Editing an antibody Fv against ARHGAP6

The target is human Rho GTPase-activating protein 6 (ARHGAP6): LSLNPIYRQVPRLVDSCCQHLEKHGLQTVGIFRVGSSKKRVRQLREEFDRGIDVSLEEEHSVHDVAALLKEFLRDMPDPLLTRELYTAFINTLLLEPEEQLGTLQLLIYLLPPCNCDTLHRLLQFLSIVARHADDNISKDGQEVTGNKMTSLNLATIFGPNLLHKQKSSDKEFSVQSSARAEESTAIIAVVQKMIENYEALF

The starting Fv, with each chain numbered sequentially: VH: EVQLVQSGAEVKKPGESLKISCKGSGYSFTYYWIGWVRQMPGKGLEWMGIIYPGDSYTRYSPSFQGQVTISADKSISTAYLQWSSLKASDTAMYYCARTPYDEYSSYWFDYWGQGTLVTVSS VL: QSVLTQPPSVSGAPGQRVTISCTGSSSNIGAGYDVHWYQQLPGTAPKLLIYGNSNRPSGVPDRFSGSKSGTSASLAITGLQSEDEADYYCQSYDDSLSAYVFGGGTKLTVL

Predicted complex (target, then binder):
Amino acid sequence: LSLNPIYRQVPRLVDSCCQHLEKHGLQTVGIFRVGSSKKRVRQLREEFDRGIDVSLEEEHSVHDVAALLKEFLRDMPDPLLTRELYTAFINTLLLEPEEQLGTLQLLIYLLPPCNCDTLHRLLQFLSIVARHADDNISKDGQEVTGNKMTSLNLATIFGPNLLHKQKSSDKEFSVQSSARAEESTAIIAVVQKMIENYEALF
Amino acid sequence: EVQLVQSGAEVKKPGESLKISCKGSGYSFTYYWIGWVRQMPGKGLEWMGIIYPGDSYTRYSPSFQGQVTISADKSISTAYLQWSSLKASDTAMYYCARTPYDEYSSYWFDYWGQGTLVTVSS
Amino acid sequence: QSVLTQPPSVSGAPGQRVTISCTGSSSNIGAGYDVHWYQQLPGTAPKLLIYGNSNRPSGVPDRFSGSKSGTSASLAITGLQSEDEADYYCQSYDDSLSAYVFGGGTKLTVL
């Protein structure tokens, strides 16, 4: 259970979704890649936005909670990793491999404190999900089905939601489709490295 | 125009391998899922599995896990369904179908290939 | 057998209304997953008819409509035409199987 002391700045929606998925979703095949009900997700979002003390329970579908988390991160006015640091984050891939992790750590410390705390919570959660990707055998000898979501799979989903350039027009995206494909690849690689190296970054 | 064009009909013997293809055109291949659906003669539709060509994430129906391999080569906009050792019971029509991902709705298959008939007999 | 249950056949006269049911359980439709419908004309590939319970893709006449309630869904066809003679399949997602599931199919005969 992730601690969320009153002095840490993690949005309640993010922490609640991560807690629910850590409890109920680690063995769900394809978590974050199965669709959900837009109506149900919107209802949950409205409850959180109204400040209602929302308790995510066992009856709430893990796929709805997963969609809610993705939607929240995508819809932030400024992405979690910030537009200001976009170029710096993607350019870490141009550094020598031994320098990349330390540079990512420095960039994370440059984030606003709320963003840093939220990223910390999110990467902790994503690293746990990735560790449950493979099938295994419990100490009781029972098969435990893995969720099949590797660090690459999670980065593919979360990367564009966490780091993107400021664009307000679909027409511009259409004209620059090659540049957007290259942009997505770099973002995915950066976020994958963050997930895989979570403990070293914090 | 979105099109999914599948490879031609196959006649095989039990024990032989087979790889059939599904080439997508008229859209951004790596941003849409490709699913495979079996239809045994005179029977209904069965979902076999799905792949996201962008990162090769693949998921199988429990009924088909370990029975087939789904893959894609995004450089040529082509998805594949593959058997290492065919059985007579694999005789069926196989469709590929595209899924526009909507994170709020269950996947639906908006465009379908023409089908590939696979006949496996001694 | 099919996780989603459909009647094996239904029939109607031209101009009439028919409905095709799709009955699931608490692990699929009852868990809130959408239902999609496909039409398969004889000798052809399936075609998307209804998605997201009730949405019609471009080119599908408004005489086709879908609905969902509880653990079941329904496809309604009004103004039945001879061209509607086909097999119809519902589809959803099942939590227990972690799989997309189709109904067993319904053959519609136009009398």

Every structure and binding outcome here comes from computation, and none from experiment.

1. The first edit under evaluation is light D95->S, and the mutant is predicted to bind about as tightly as the starting design, which remains the current lead. The aspartate only grazes target H63, and serine finds no lasting partner. Elsewhere, heavy Y31 gains contacts with target R180 and A181, while heavy D55 loses a hydrogen bond to target T156.

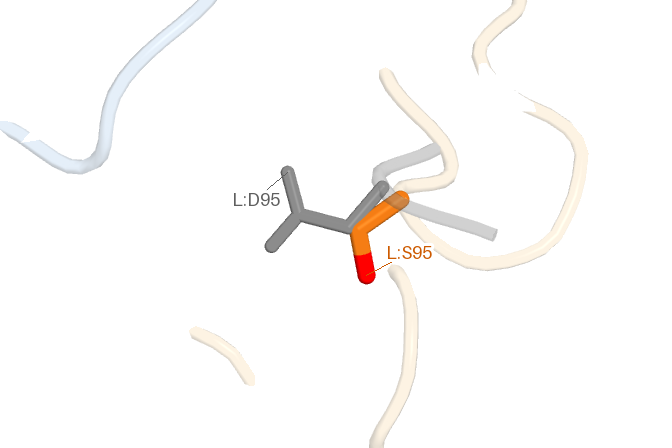
Light D95->S, with the old side chain in gray overlaid on the new pose and the new one in orange; target residues would be blue, but none is near enough to draw. Each close-up shows one of several predicted models, with close polar atoms joined by dashes; only those that persist from model to model count as bonds in the text.

2. Once heavy Y31->N/S105->G is made, the binder is expected to grip the target about as tightly as the current lead does. Either residue at heavy 31 just brushes target A181. Glycine at heavy 105 keeps a faint touch on target G35 and drops one on S36, so little changes at the interface.

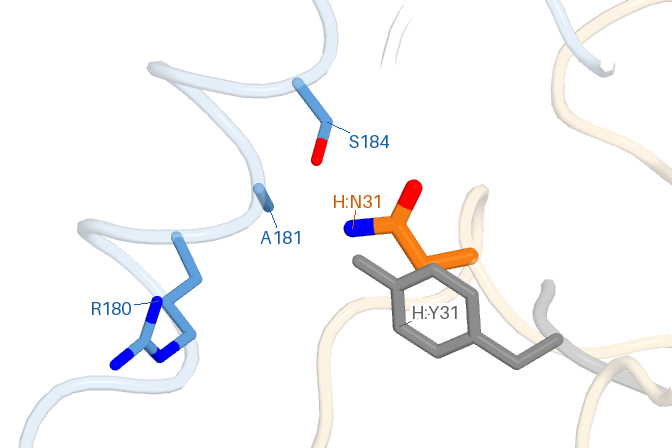
Heavy Y31->N beside target R180, A181 and S184.

3. Judged against the current lead, heavy Y31->N alone confers essentially no change in predicted binding. The marginal contact with target A181 disappears, and the heavy Y104 backbone gains a hydrogen bond to target S36. The aromatic ring at heavy 31 apparently contributes little.

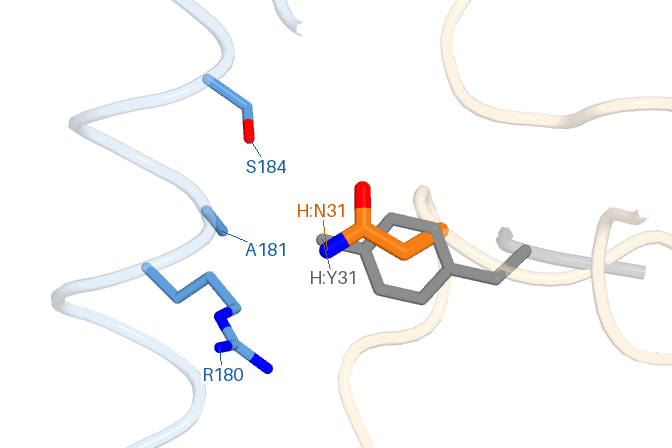
Heavy Y31->N with target R180, A181 and S184.

4. By prediction, heavy Y31->T leaves the binder holding the target more tightly, and this mutant becomes the current lead. Where tyrosine skimmed target A181, threonine rests against both A181 and E182. Its compact, branched side chain may fit this surface more closely. Heavy E103 also gains a hydrogen bond to target N161, and the heavy Y104 backbone gains one to target S36.

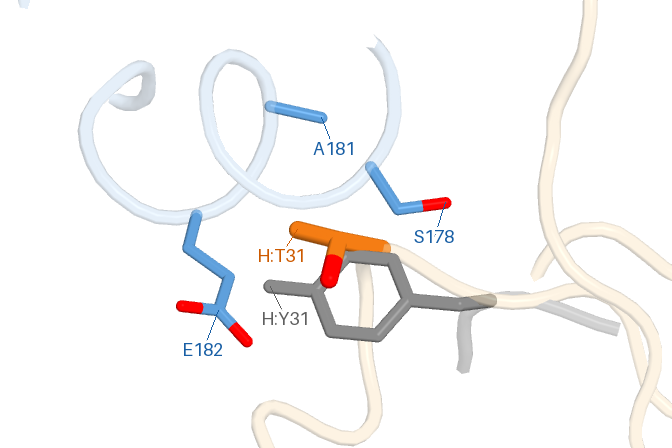
Heavy Y31->T near target S178, A181 and E182.

5. Introducing heavy T31->N/I50->Y and light D95->S slightly decreases predicted affinity, so the current lead stays. Asparagine trades threonine's packing for a glancing contact with target A181. Heavy Y50 scarcely reaches target R33, and light S95 has no steady partner. Heavy Y32, Y101 and D102 also lose contact with target S178, S177 and S174, suggesting that this edge of the interface loosens.

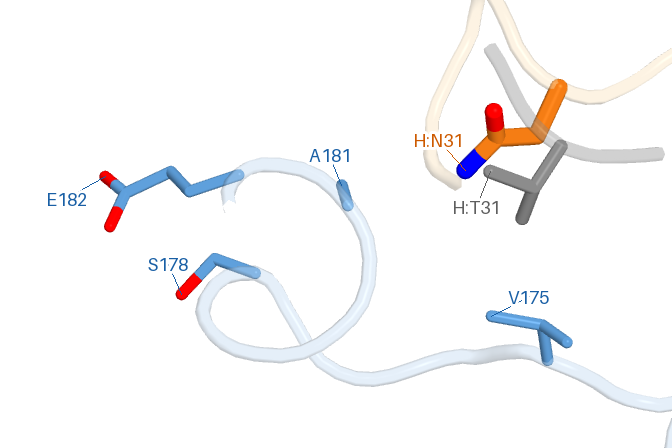
Heavy T31->N near target V175, S178, A181 and E182.

6. Here it is heavy Y57->E/Y104->D/S105->E that is evaluated, and the result is computed to be a far looser binder than the current lead. Each new carboxylate forms a salt bridge, to target R33, R74 and K70 respectively. However, replacing heavy Y104 removes its hydrogen bonds to target S36 and E71 and its packing against V41, and the pose shifts. Added charge pairs seem unable to replace that close fit, although no single edit can be blamed.

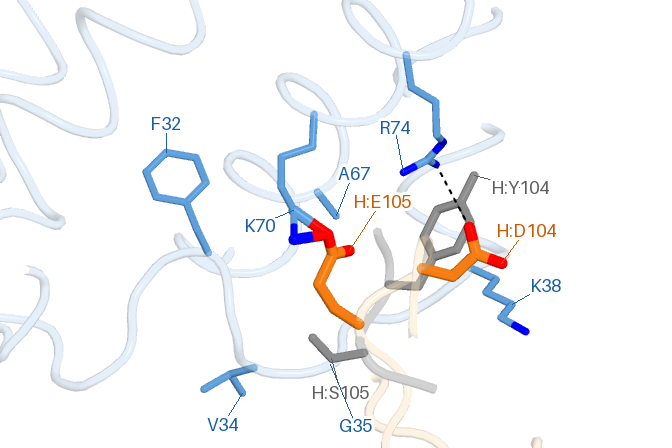
Heavy Y104->D/S105->E among target V34, G35, K38, K70 and R74.

7. With heavy T31->N/S106->D and light D95->S in place, the binder is modelled to grip more loosely than the current lead. Heavy D106 makes a salt bridge to target K38, which serine hardly reached. Yet heavy 31 again gives up its packing against target A181 and E182, and heavy S28, Y32 and Y101 lose nearby contacts. These losses may outweigh the new bridge.

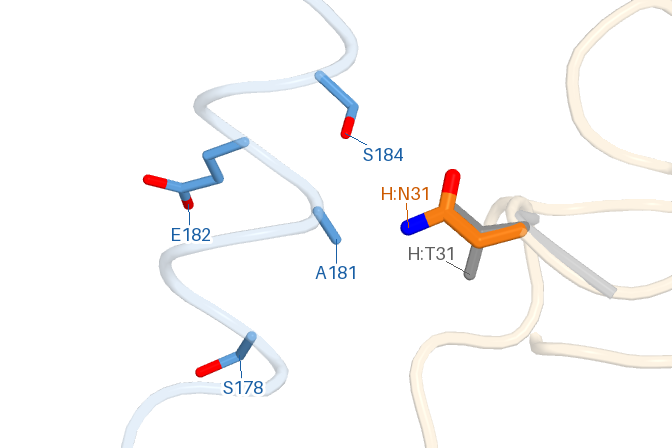
Heavy T31->N beside target S178, A181, E182 and S184.

8. Compared with the current lead, heavy T31->D/P100->S/S105->E confers slightly improved predicted binding, and all three edits are carried forward. Serine at heavy 105 lay against target V34 alone, whereas the longer glutamate spans F32, R33 and V34 and pairs with K70. Heavy D102 gains a salt bridge to target K38, and heavy R59 a hydrogen bond to the target R33 backbone. Together these plausibly offset the contacts that fade at heavy 31 and 100.

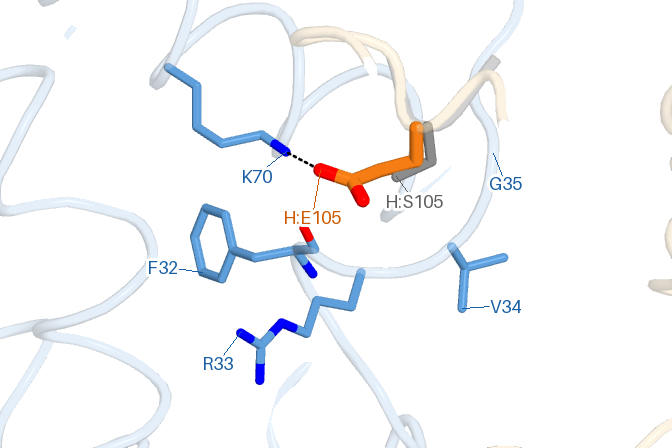
Heavy S105->E with target F32, R33, V34, G35 and K70.

9. Heavy D31->T/S56->D with light S98->Y is predicted to leave binding about as tight, and the current lead is kept. Threonine restores the packing against target A181 and E182, while heavy D56 makes no stable contact. Light 98, previously unengaged, now meets target V34 and hydrogen-bonds to the V29 backbone. The contacts do not explain why these gains bring no benefit.

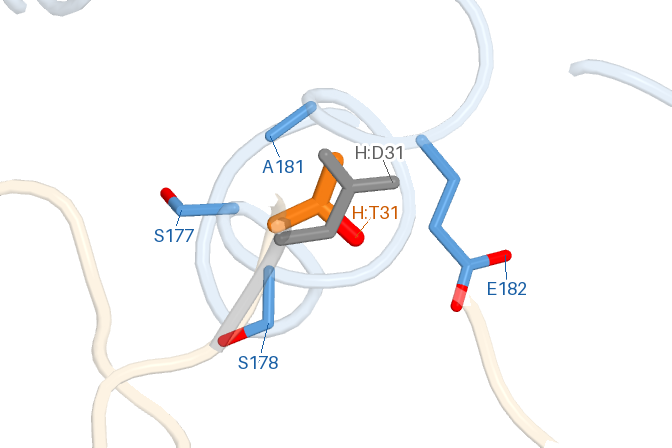
Heavy D31->T near target S177, S178, A181 and E182.

10. Introducing heavy D31->N/S106->L and light S98->Y leaves computed affinity roughly unchanged, so the edits are set aside. The new side chains settle against target A181, G35 and V34 respectively. Meanwhile, light Y33 and D34 lose packing against target G35 and K38, and the heavy E103 backbone loses its hydrogen bond to target K70. Gains and losses may cancel.

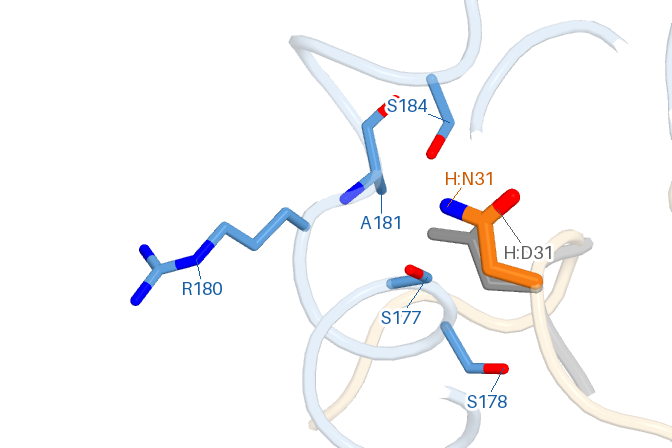
Heavy D31->N beside target S177, R180, A181 and S184.

11. The mutant being evaluated is heavy D55->Y/R59->M with light Y33->S, and it is predicted to be a far looser binder than the current lead. Tyrosine at heavy 55 still lies against target L152 and N153 but lacks the charge to pair with R33. Methionine at heavy 59 loses the hydrogen bond to that arginine's backbone. The small serine at light 33 abandons target G35, S36 and S37. All three edits remove bonds to one target loop, so any could contribute.

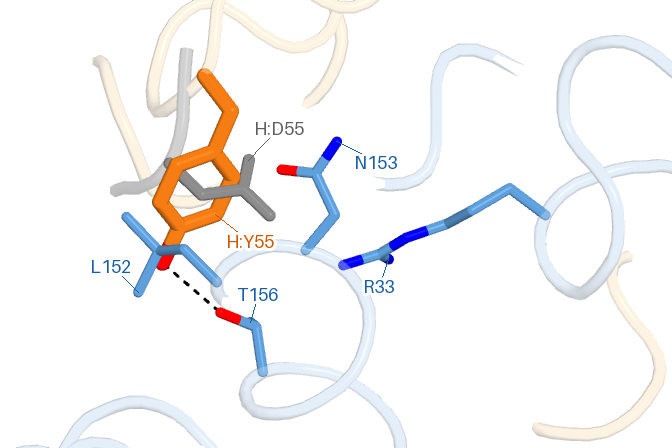
Heavy D55->Y among target R33, L152, N153 and T156.

12. Once heavy D31->N/S56->D/E103->M/S106->H and light S98->Y are made, the binder is expected to grip more tightly, and it takes over as the current lead with all five edits. Methionine at heavy 103 gives up the salt bridge to target R74 but lies along K70, E71 and R74, whose aliphatic stems can suit a flexible nonpolar side chain. Heavy H106 hydrogen-bonds to the target S36 backbone and leans on K38, where serine had no steady contact. Heavy N31 meets target A181, light Y98 meets target V34, and heavy D56 stays free. Those three have appeared in neutral mutants, which points toward heavy 103 and 106 without isolating either.

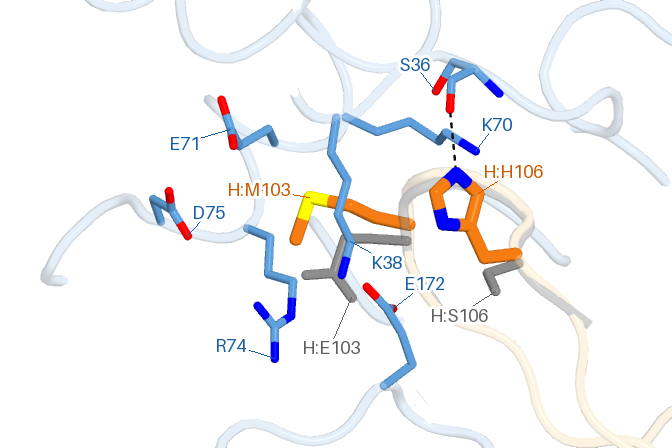
Heavy E103->M/S106->H with target S36, K38, K70, E71 and R74.

13. Judged against the current lead, heavy M103->T confers greatly diminished predicted binding. Threonine touches target E71 and hydrogen-bonds to R74, but the packing against K70 and R74 and the backbone hydrogen bond to K70 are gone. Heavy R59 and light D34 lose contacts too. Threonine is likely too short for a site that accepts both glutamate and methionine.

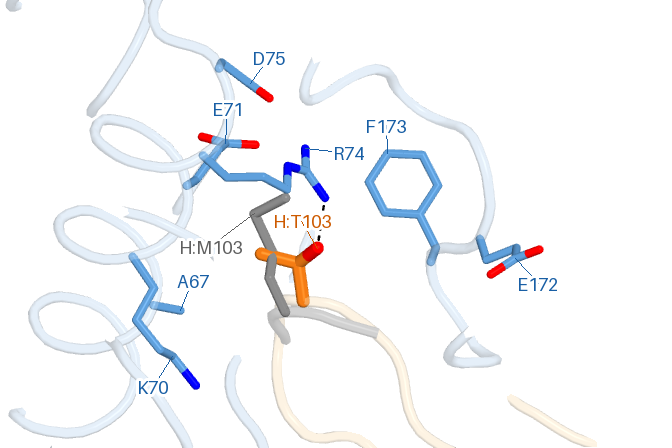
Heavy M103->T near target K70, E71, R74 and F173.

14. In the prediction, heavy N31->Y/Y104->A with light G32->D leaves the binder holding far less tightly than the current lead. Alanine keeps the backbone-to-backbone hydrogen bond with target S36, but loses tyrosine's packing against K38 and V41 and its hydrogen bond to E71. Light D32 touches target K39 instead of bonding to the K38 backbone. Broader contacts from heavy Y31, including target V175, R180 and S184, apparently cannot compensate.

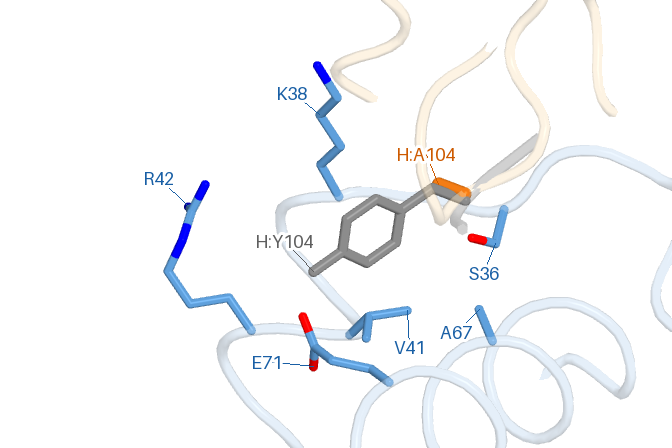
Heavy Y104->A among target S36, K38, V41 and E71.

The best design is mutant 12, predicted to bind far better than the start. It carries heavy Y31->N/S56->D/P100->S/E103->M/S105->E/S106->H and light S98->Y.

Its sequence: VH: EVQLVQSGAEVKKPGESLKISCKGSGYSFTNYWIGWVRQMPGKGLEWMGIIYPGDDYTRYSPSFQGQVTISADKSISTAYLQWSSLKASDTAMYYCARTSYDMYEHYWFDYWGQGTLVTVSS VL: QSVLTQPPSVSGAPGQRVTISCTGSSSNIGAGYDVHWYQQLPGTAPKLLIYGNSNRPSGVPDRFSGSKSGTSASLAITGLQSEDEADYYCQSYDDSLYAYVFGGGTKLTVL

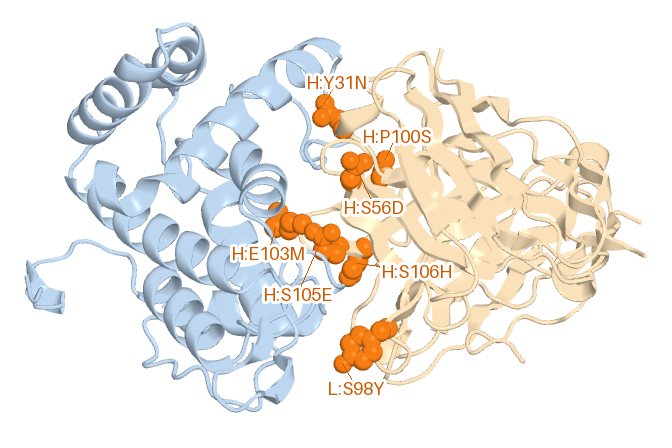
The whole final complex, with the target pale blue, the binder pale orange and side chains that differ from the start as orange spheres.

The predictions favor a binder that holds both the target's F32 to S37 loop and the helical residues K38, V41, K70, E71 and R74. Heavy CDR3 carries much of this, with a long side chain such as methionine at 103, tyrosine at 104, glutamate at 105 to pair with target K70, and histidine at 106. Around target R33, the favored design keeps an acid at heavy 55, arginine at heavy 59 and aromatics at heavy 33 and 57. Light G32 and Y33 cover target G35 to K38. Heavy 31 is more permissive, and threonine's advantage there seems to depend on context.

The clearest thing to avoid is shortening heavy 103 to threonine. The predictions also disfavor combinations that remove the heavy Y104 ring or strip bonds from the target's R33 loop, and extra salt bridges do not reliably make up for lost packing.